# Mutating a minibinder against an LXG domain-containing protein

The target is an LXG domain-containing protein, with this sequence: MKPNTGFYVQKINDIVKETEAIGEKMNPNYEAIRQAIDEDKLADLTPESLQATTAIFEEGTAKYQAMLTEISQLRPPAKVLGIHKKFEKAYENYVAGCEEMIASIQKTVDVPAFDAAEAKQDAATDVISFAIQRMTNLLLGR

The starting binder is: SEEDEKEVEEVEKKVKEAKKELNEVVDEEISKLDINSEKGYFKYILLLRVQSMVSYQLSLALMRHKKRVREREKARQ

Co-folded model of the target and the binder:
Amino acid sequence: MKPNTGFYVQKINDIVKETEAIGEKMNPNYEAIRQAIDEDKLADLTPESLQATTAIFEEGTAKYQAMLTEISQLRPPAKVLGIHKKFEKAYENYVAGCEEMIASIQKTVDVPAFDAAEAKQDAATDVISFAIQRMTNLLLGR
Amino acid sequence: SEEDEKEVEEVEKKVKEAKKELNEVVDEEISKLDINSEKGYFKYILLLRVQSMVSYQLSLALMRHKKRVREREKARQ
């Protein structure tokens, strides 16, 4: 095994763990807005509460952007180069979805924009999950 | 609804328990490895990769379950 492969795998593992942690921190605020939309209780979301949520989402999104930069700077082993690029693109799309979600909650909730941002995030996480699984299988010789 | 909230809480509890069991199994398998050898170190790194993959997939499954419950409630309205 080459030391570069071990380094790559360790960095990707750290990125995946951090990605999960960032999402867990943001999730309660996302769910509060999602529930308000679904239950037709948007009036419960004050401008102050949306500003507080924006701050949390901006902090998490900045961390995702840092992770994306790390992903773009890694040199993947040849056997996973293709799936690494797919992972990187999906991560970029996820970050774009996060930015769009932030934009959708300024002062009031723009529900069509919020839903579109969520759909982009969901599609990206499907591809991210697939990419992580495929990298692991390729590295195990499958 | 109160039933839907309880259902989500039960699944969330199961996900937390599955992550705990995953961590315990990984810790035991790591203890068997000679990380000073090339083979042991490679297996150690791959085991960490599998751990992070499974943990992420469990979190995603919980998120998707919550979305299914929300869609079911919406369909009843």
């Amino acid at each position: 095994m080459k030391p570069n492969t071990g380094f790559y795998v360790q960095k990707i593992n750290d990125i995946v763990k951090e990605t999960e942690a960032i999402g867990e921190k943001m999730n309660p605020n996302y769910e509060a807005i999602r529930q308000a939309i679904d239950e037709d209780k948007l009036a419960d979301l004050t401008p102050e509460s949306l500003q507080a949520t924006t701050a949390i989402f901006e902090e998490g999104t900045a961390k995702y952007q840092a992770m994306l930069t790390e992903i773009s700077q890694l040199r993947p082993p040849a056997k996973v180069l293709g799936i690494h690029k797919k992972f990187e693109k999906a991560y970029e799309n996820y970050v774009a979805g996060c930015e769009e979600m932030i934009a959708s909650i300024q002062k009031t909730v723009d529900v069509p924009a919020f839903d579109a941002a969520e759909a982009k995030q969901d599609a990206a996480t499907d591809v991210i999950s697939f990419a992580i699984q495929r990298m692991t299988n390729l590295l195990l010789g499958r | 609804s109160e039933e839907d909230e309880k259902e989500v809480e039960e699944v969330e509890k199961k996900v937390k328990e599955a992550k705990k069991e995953l961590n315990e199994v990984v810790d035991e398998e790591i203890s068997k490895l000679d990380i000073n050898s090339e083979k042991g170190y490679f297996k150690y790194i791959l085991l960490l990769r599998v751990q992070s993959m499974v943990s992420y997939q469990l979190s995603l499954a919980l998120m998707r379950h919550k979305k299914r419950v929300r869609e079911r409630e919406k369909a009843r309205q």

All structures and binding outcomes described here come from computation, and none has been measured.

1. What does p.Leu46Glu, in the binder's second helix, do to the starting design? Computed binding goes down, so the start remains the reference, the best design so far, on which each variant is built and against which it is judged. Both side chains rest against target Leu140, but glutamate brings a charge that probably suits this nonpolar neighbour poorly.

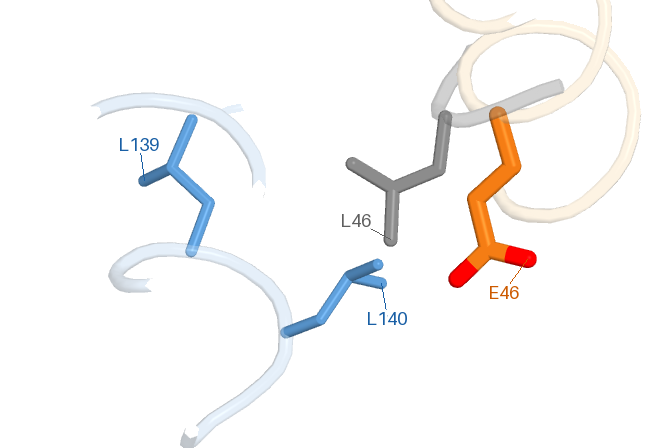
Close-up of p.Leu46Glu, with the old side chain gray, the new one orange, and target Leu139 and Leu140 blue. Only one of the repeated predictions is pictured each time, with dashes for its possible hydrogen bonds; the text follows the consensus of the predictions, so the two can differ.

2. How does p.Leu48Gly, on the same helix, fare? The predicted loss is large. Binder Leu48 only grazes target Asn13, yet the variant has no reliably modelled position on the target. So slight a contact hardly explains this, though glycine's flexibility may weaken the helix.

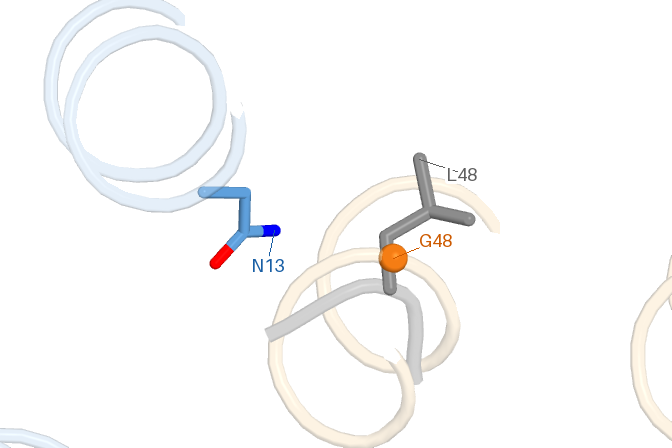
The p.Leu48Gly mutation, shown with target Asn13.

3. What follows from p.Glu38Phe, which puts an aromatic ring early in the second helix? Predicted affinity falls steeply. Binder Glu38 makes only glancing contact with target Met1, and the variant's binding arrangement is uncertain, so the contacts leave the loss unexplained.

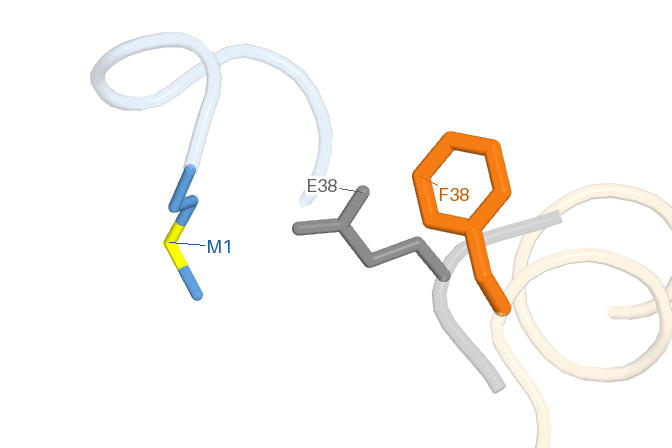
The p.Glu38Phe mutation, shown with target Met1.

4. What happens when p.Met53Ala shortens a side chain midway along that helix? The mutation is predicted to be harmful. Binder Met53 lies against target Ile132, Gln133 and Thr136. The alanine variant cannot be placed with confidence, but a lone methyl group is probably too short to cover that patch.

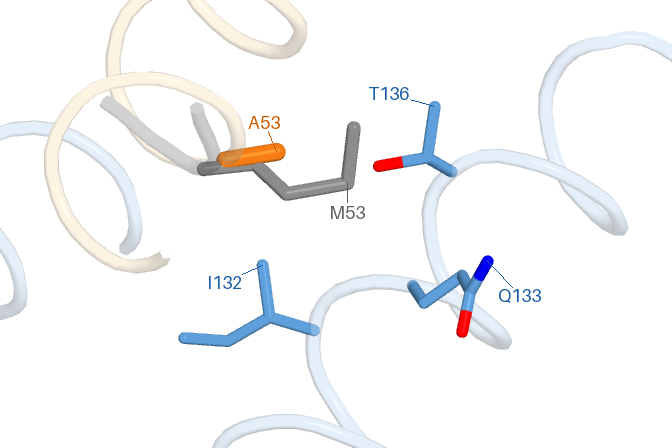
Close-up of p.Met53Ala with target Ile132, Gln133 and Thr136.

5. Does p.Leu48Val, which keeps the position nonpolar, change the prediction? Yes, computed binding drops sharply. The light touch of binder Leu48 on target Asn13 gives way to an uncertain complex. Valine branches close to the backbone and, like glycine, favors helices less than leucine does, which may contribute.

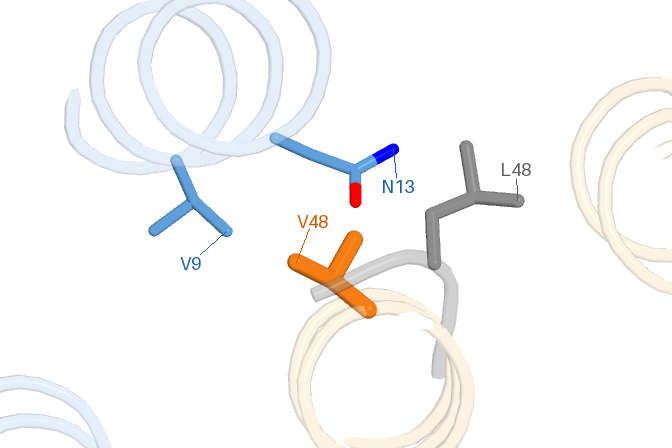
The p.Leu48Val mutation with target Val9 and Asn13.

6. How about reversing a charge with p.Glu38Arg? By the model, this variant is far less likely to bind, and no dependable arrangement emerges. Since both replacements fare badly while binder Glu38 scarcely reaches target Met1, the glutamate may serve the binder itself, as negative charges often stabilize the beginning of a helix.

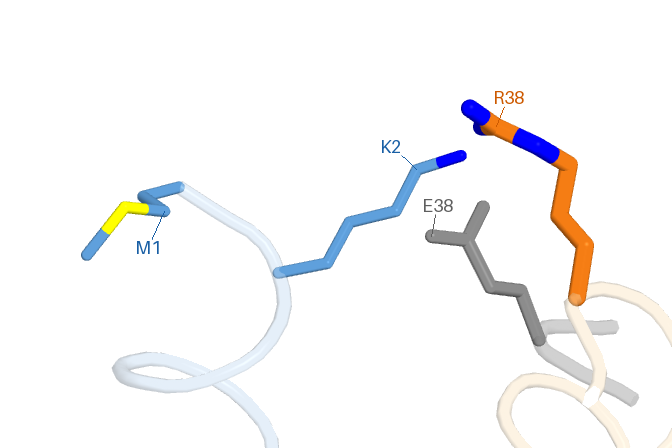
The p.Glu38Arg mutation with target Met1 and Lys2.

7. What comes of enlarging a second-helix residue with p.Ser55Tyr? A large predicted loss follows. Binder Ser55 hydrogen-bonds to target Glu20, whereas the tyrosine's contacts cannot be assigned reliably. Tyrosine also has a hydroxyl, but carries it on a bulky ring, probably too far out to keep that bond.

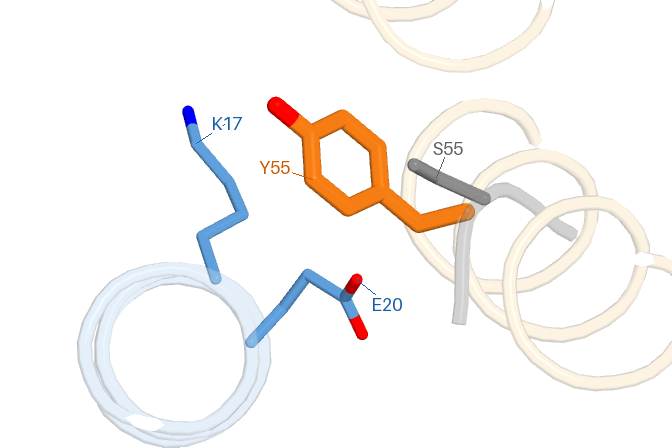
Close-up of p.Ser55Tyr with target Lys17 and Glu20.

8. Near the end of the second helix, what does p.Lys74Gly do? Predicted affinity falls a long way. Binder Lys74 forms a salt bridge with target Asp38 while sitting near the like charge of target Arg34. The variant's placement is unresolved, but losing the bridge and loosening the helix may outweigh any relief from repulsion.

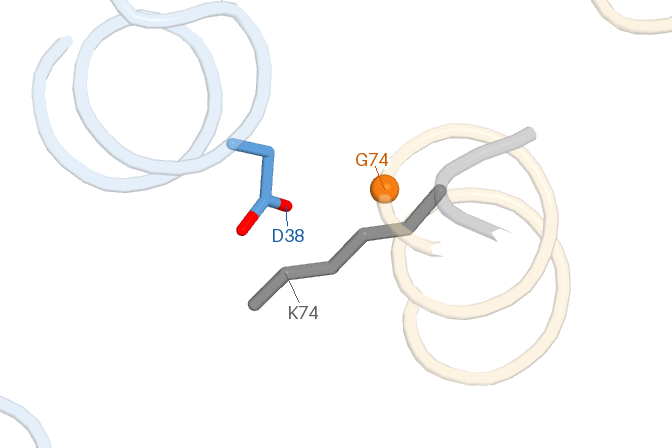
The p.Lys74Gly mutation, shown with target Asp38.

9. How does the larger side chain of p.Leu48Tyr compare with the reference? It is predicted to be very harmful, and the model settles on no convincing complex. Smaller and larger replacements have now both fared badly. Because binder Leu48 merely brushes target Asn13, a role in supporting the binder's own shape seems plausible.

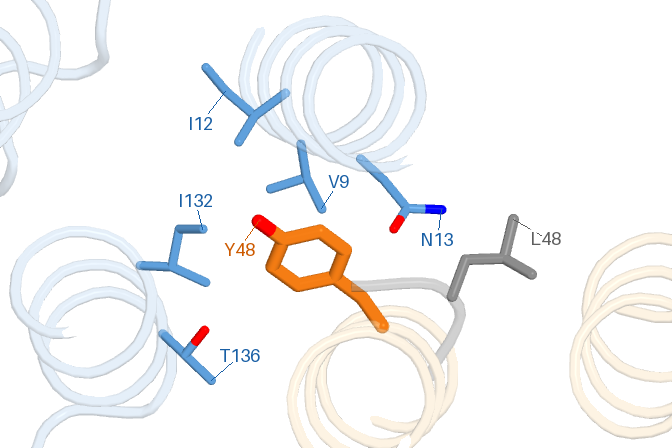
The p.Leu48Tyr mutation with target Val9, Ile12, Asn13, Ile132 and Thr136.

10. What if p.Tyr56Lys trades a mid-helix ring for a charged chain? Computed binding goes far down. Binder Tyr56 nestles against target Glu20, Ile128, Ser129 and Ile132. Lysine could in principle pair with the glutamate, but no trustworthy arrangement appears, suggesting that the ring's broad contact with the isoleucines matters more.

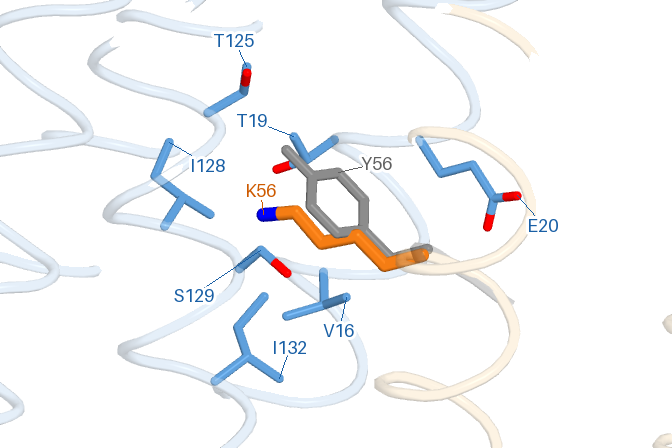
The p.Tyr56Lys variant laid onto the reference's pose, with target residues including Glu20, Ile128, Ser129 and Ile132.

11. Does swapping positive residues with p.Arg64Lys, further along the helix, matter? Predicted affinity rises, and this variant becomes the reference. Lysine keeps the salt bridge that arginine makes with target Asp126, while elsewhere binder Arg49 gains contact with target Ile132. The shorter side chain may let the helix seat better, although the local contacts show no clear cause.

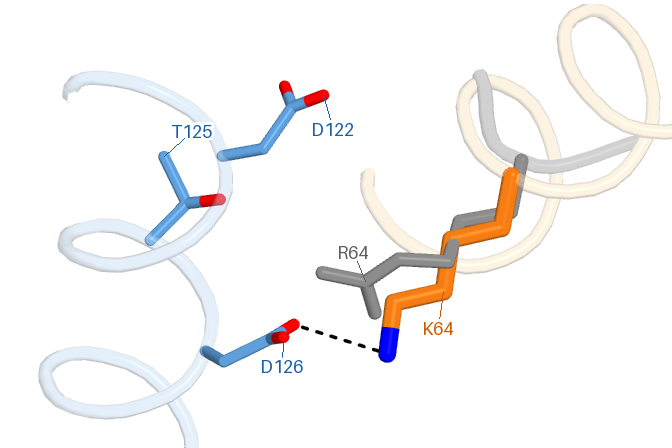
Close-up of p.Arg64Lys with target Asp122, Thr125 and Asp126.

12. What about shortening the same position further, with p.Lys64Ser? The result is a heavy predicted loss, so binder Lys64 stays. The serine variant has no well-defined place on the target. Serine lacks the charge and reach that let both lysine and arginine pair with target Asp126, which is the likely reason.

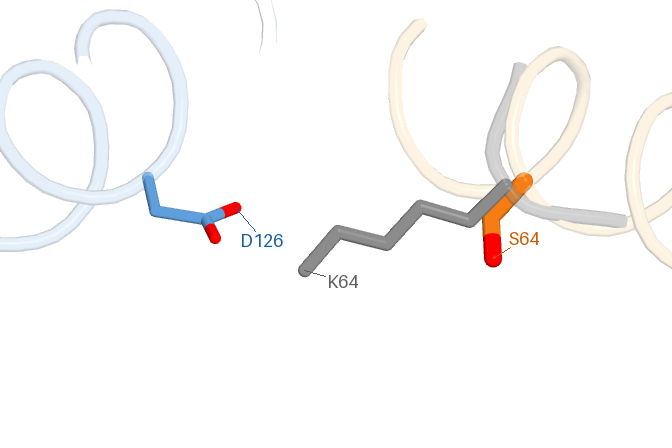
The p.Lys64Ser mutation, shown with target Asp126.

13. How does the new reference respond to p.Tyr56Ala? The model finds the variant much less likely to bind. Here binder Tyr56 covers target Val16, Ile128, Ser129 and Ile132. The alanine complex is too uncertain to read, but removing the ring presumably leaves this mostly nonpolar surface uncovered.

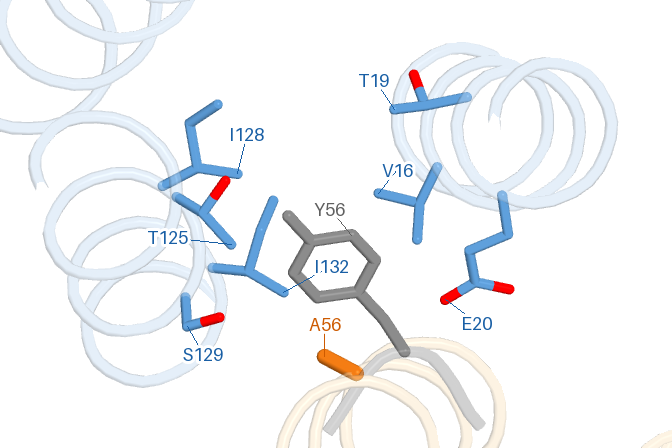
The p.Tyr56Ala mutation with target residues including Val16, Ile128, Ser129 and Ile132.

14. One helical turn earlier, what is the effect of p.Ser52Val? Computed binding falls markedly. Binder Ser52 sits against target Val16 and Lys17, whereas valine meets Asn13 and Val16. Other contacts shift too: binder Arg49 loses target Val9 and its hydrogen bond to the Ile132 backbone while gaining Leu140, and binder Ile45 leaves target Gln10. Binder Tyr41 gains a hydrogen bond to the target's Gly6 backbone, and binder Gln51 reaches target Lys17. Valine's branched bulk may force a poorer overall fit.

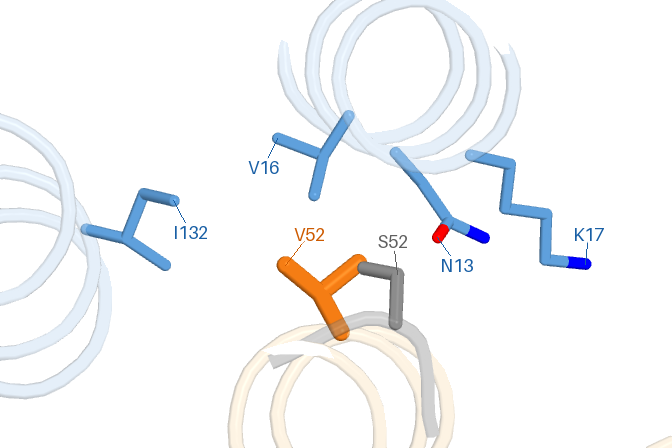
Close-up of p.Ser52Val with target Asn13, Val16, Lys17 and Ile132.

15. What does p.Met53Gln, a polar replacement of similar length, bring? It is predicted to be helpful and is carried forward into the reference. Glutamine keeps methionine's contacts with target Ile132 and Gln133 and makes a hydrogen bond to target Thr136. Together with the alanine result, this suggests that the site rewards reach and welcomes a polar tip.

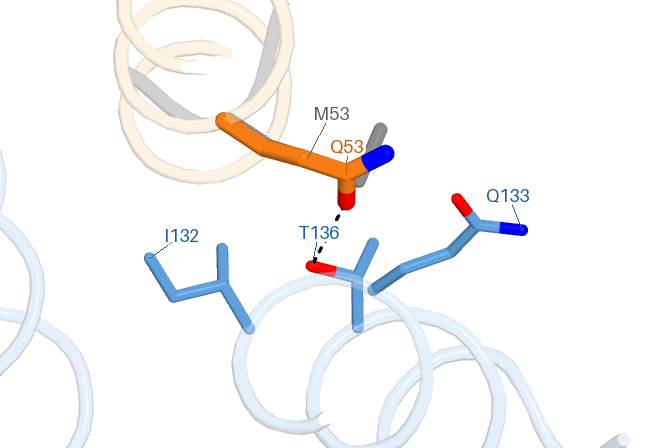
The p.Met53Gln mutation with target Ile132, Gln133 and Thr136.

16. How does exchanging one ring for another with p.Tyr56His turn out? Predicted affinity drops greatly. Binder Tyr56 spans target Val16, Ile128, Ser129 and Ile132, while the histidine variant cannot be positioned reliably. Histidine is smaller and more polar, so like lysine and alanine it probably offers too little broad, nonpolar surface.

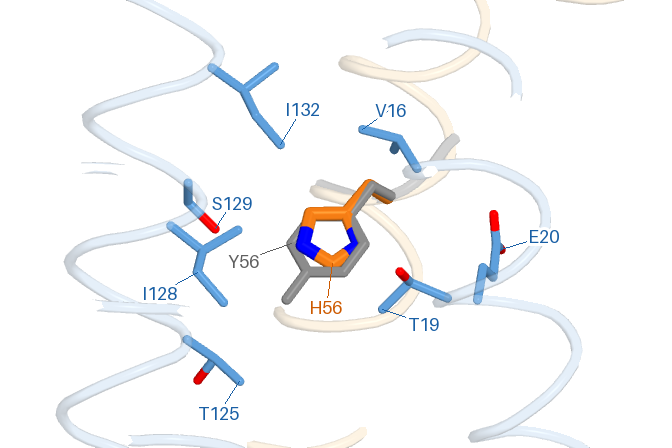
The p.Tyr56His mutation with target residues including Val16, Ile128, Ser129 and Ile132.

17. What happens when p.Arg49Leu removes a charge from the second helix? Computed binding goes up strongly, making this variant the reference. Binder Arg49 lies against target Val9, Ile132 and Thr136 and hydrogen-bonds to the Ile132 backbone. Leucine gives up that bond and fits among target Val9, Ile12, Asn13 and Thr136. Binder Phe42 and Ile45 also gain contact with target Gly6, and binder Leu46 with target Val9. A compact, uncharged side chain probably suits this largely nonpolar site and lets its neighbours draw closer.

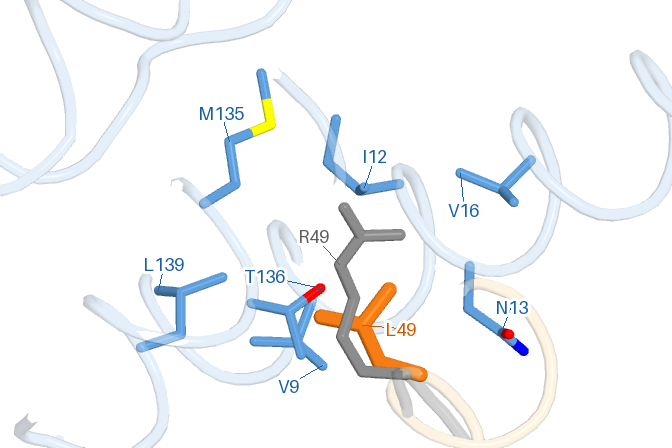
Close-up of p.Arg49Leu with target residues including Val9, Ile12, Asn13 and Thr136.

18. And what does p.Leu49Ala do at the same site? It gives a predicted loss, so leucine is kept. Alanine only skims target Val9, Asn13 and Thr136 and no longer reaches Ile12. Binder Phe42 loses target Gly6, and binder Leu46 loses target Val9 and Leu139. Binder Tyr56 gains target Val16, but binder Arg70 nears the like charge of target Arg34. The site apparently needs enough bulk to fill it as well as nonpolar character.

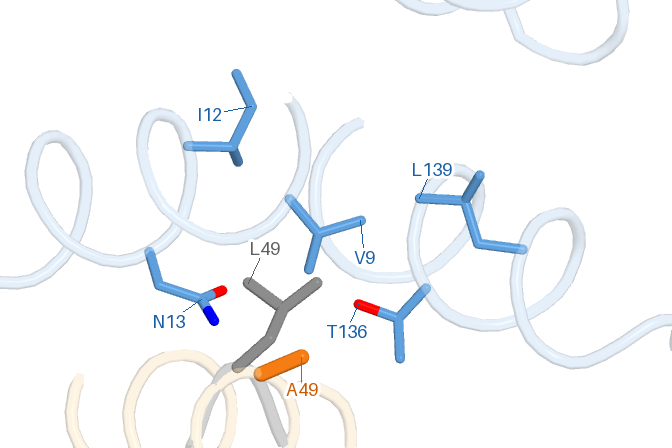
The p.Leu49Ala mutation with target Val9, Ile12, Asn13, Thr136 and Leu139.

The best variant overall is p.Arg49Leu/p.Met53Gln/p.Arg64Lys, which has a confidently modelled interface and a large predicted gain over the start.

Its sequence is: SEEDEKEVEEVEKKVKEAKKELNEVVDEEISKLDINSEKGYFKYILLLLVQSQVSYQLSLALMKHKKRVREREKARQ

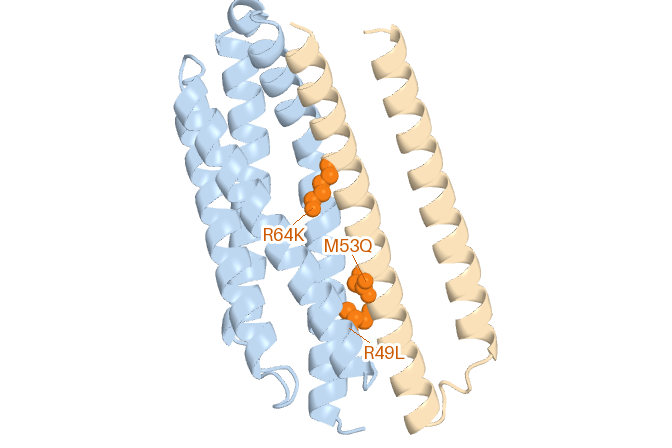
The whole final complex, with the target pale blue, the binder pale orange, and side chains that differ from the start as orange spheres.

For this target, the predictions favor a binder whose second helix carries most of the interface, beginning with a nonpolar stretch. Binder Leu49 fills the site around target Val9 and Ile12, while binder Phe42, Ile45, Leu46 and Val50 together cover target Gly6, Val9, Leu139 and Leu140. Mid-helix, they favor the broad ring of binder Tyr56 against target Ile128 and Ile132, and the long, polar binder Gln53 beside target Thr136, although that hydrogen bond is absent from the final model. Small serines suit binder positions 52 and 55, where they hydrogen-bond to target Asn13 and Glu20, respectively.

The target's acidic residues are met by lysines. Binder Lys64 pairs with target Asp126, and binder Lys74 with target Asp38. Binder Lys19, on the first helix, and Lys66 and Lys67 also form salt bridges, though no variant tests them.

The predictions argue against glutamate at binder position 46, arginine at 49, alanine at 49 or 53, added bulk at 52 or 55, smaller replacements for Tyr56, and removing the charge at 64 or 74. They also favor keeping binder Glu38 and Leu48, which hardly meet the target, yet where every replacement tried brings a large predicted loss.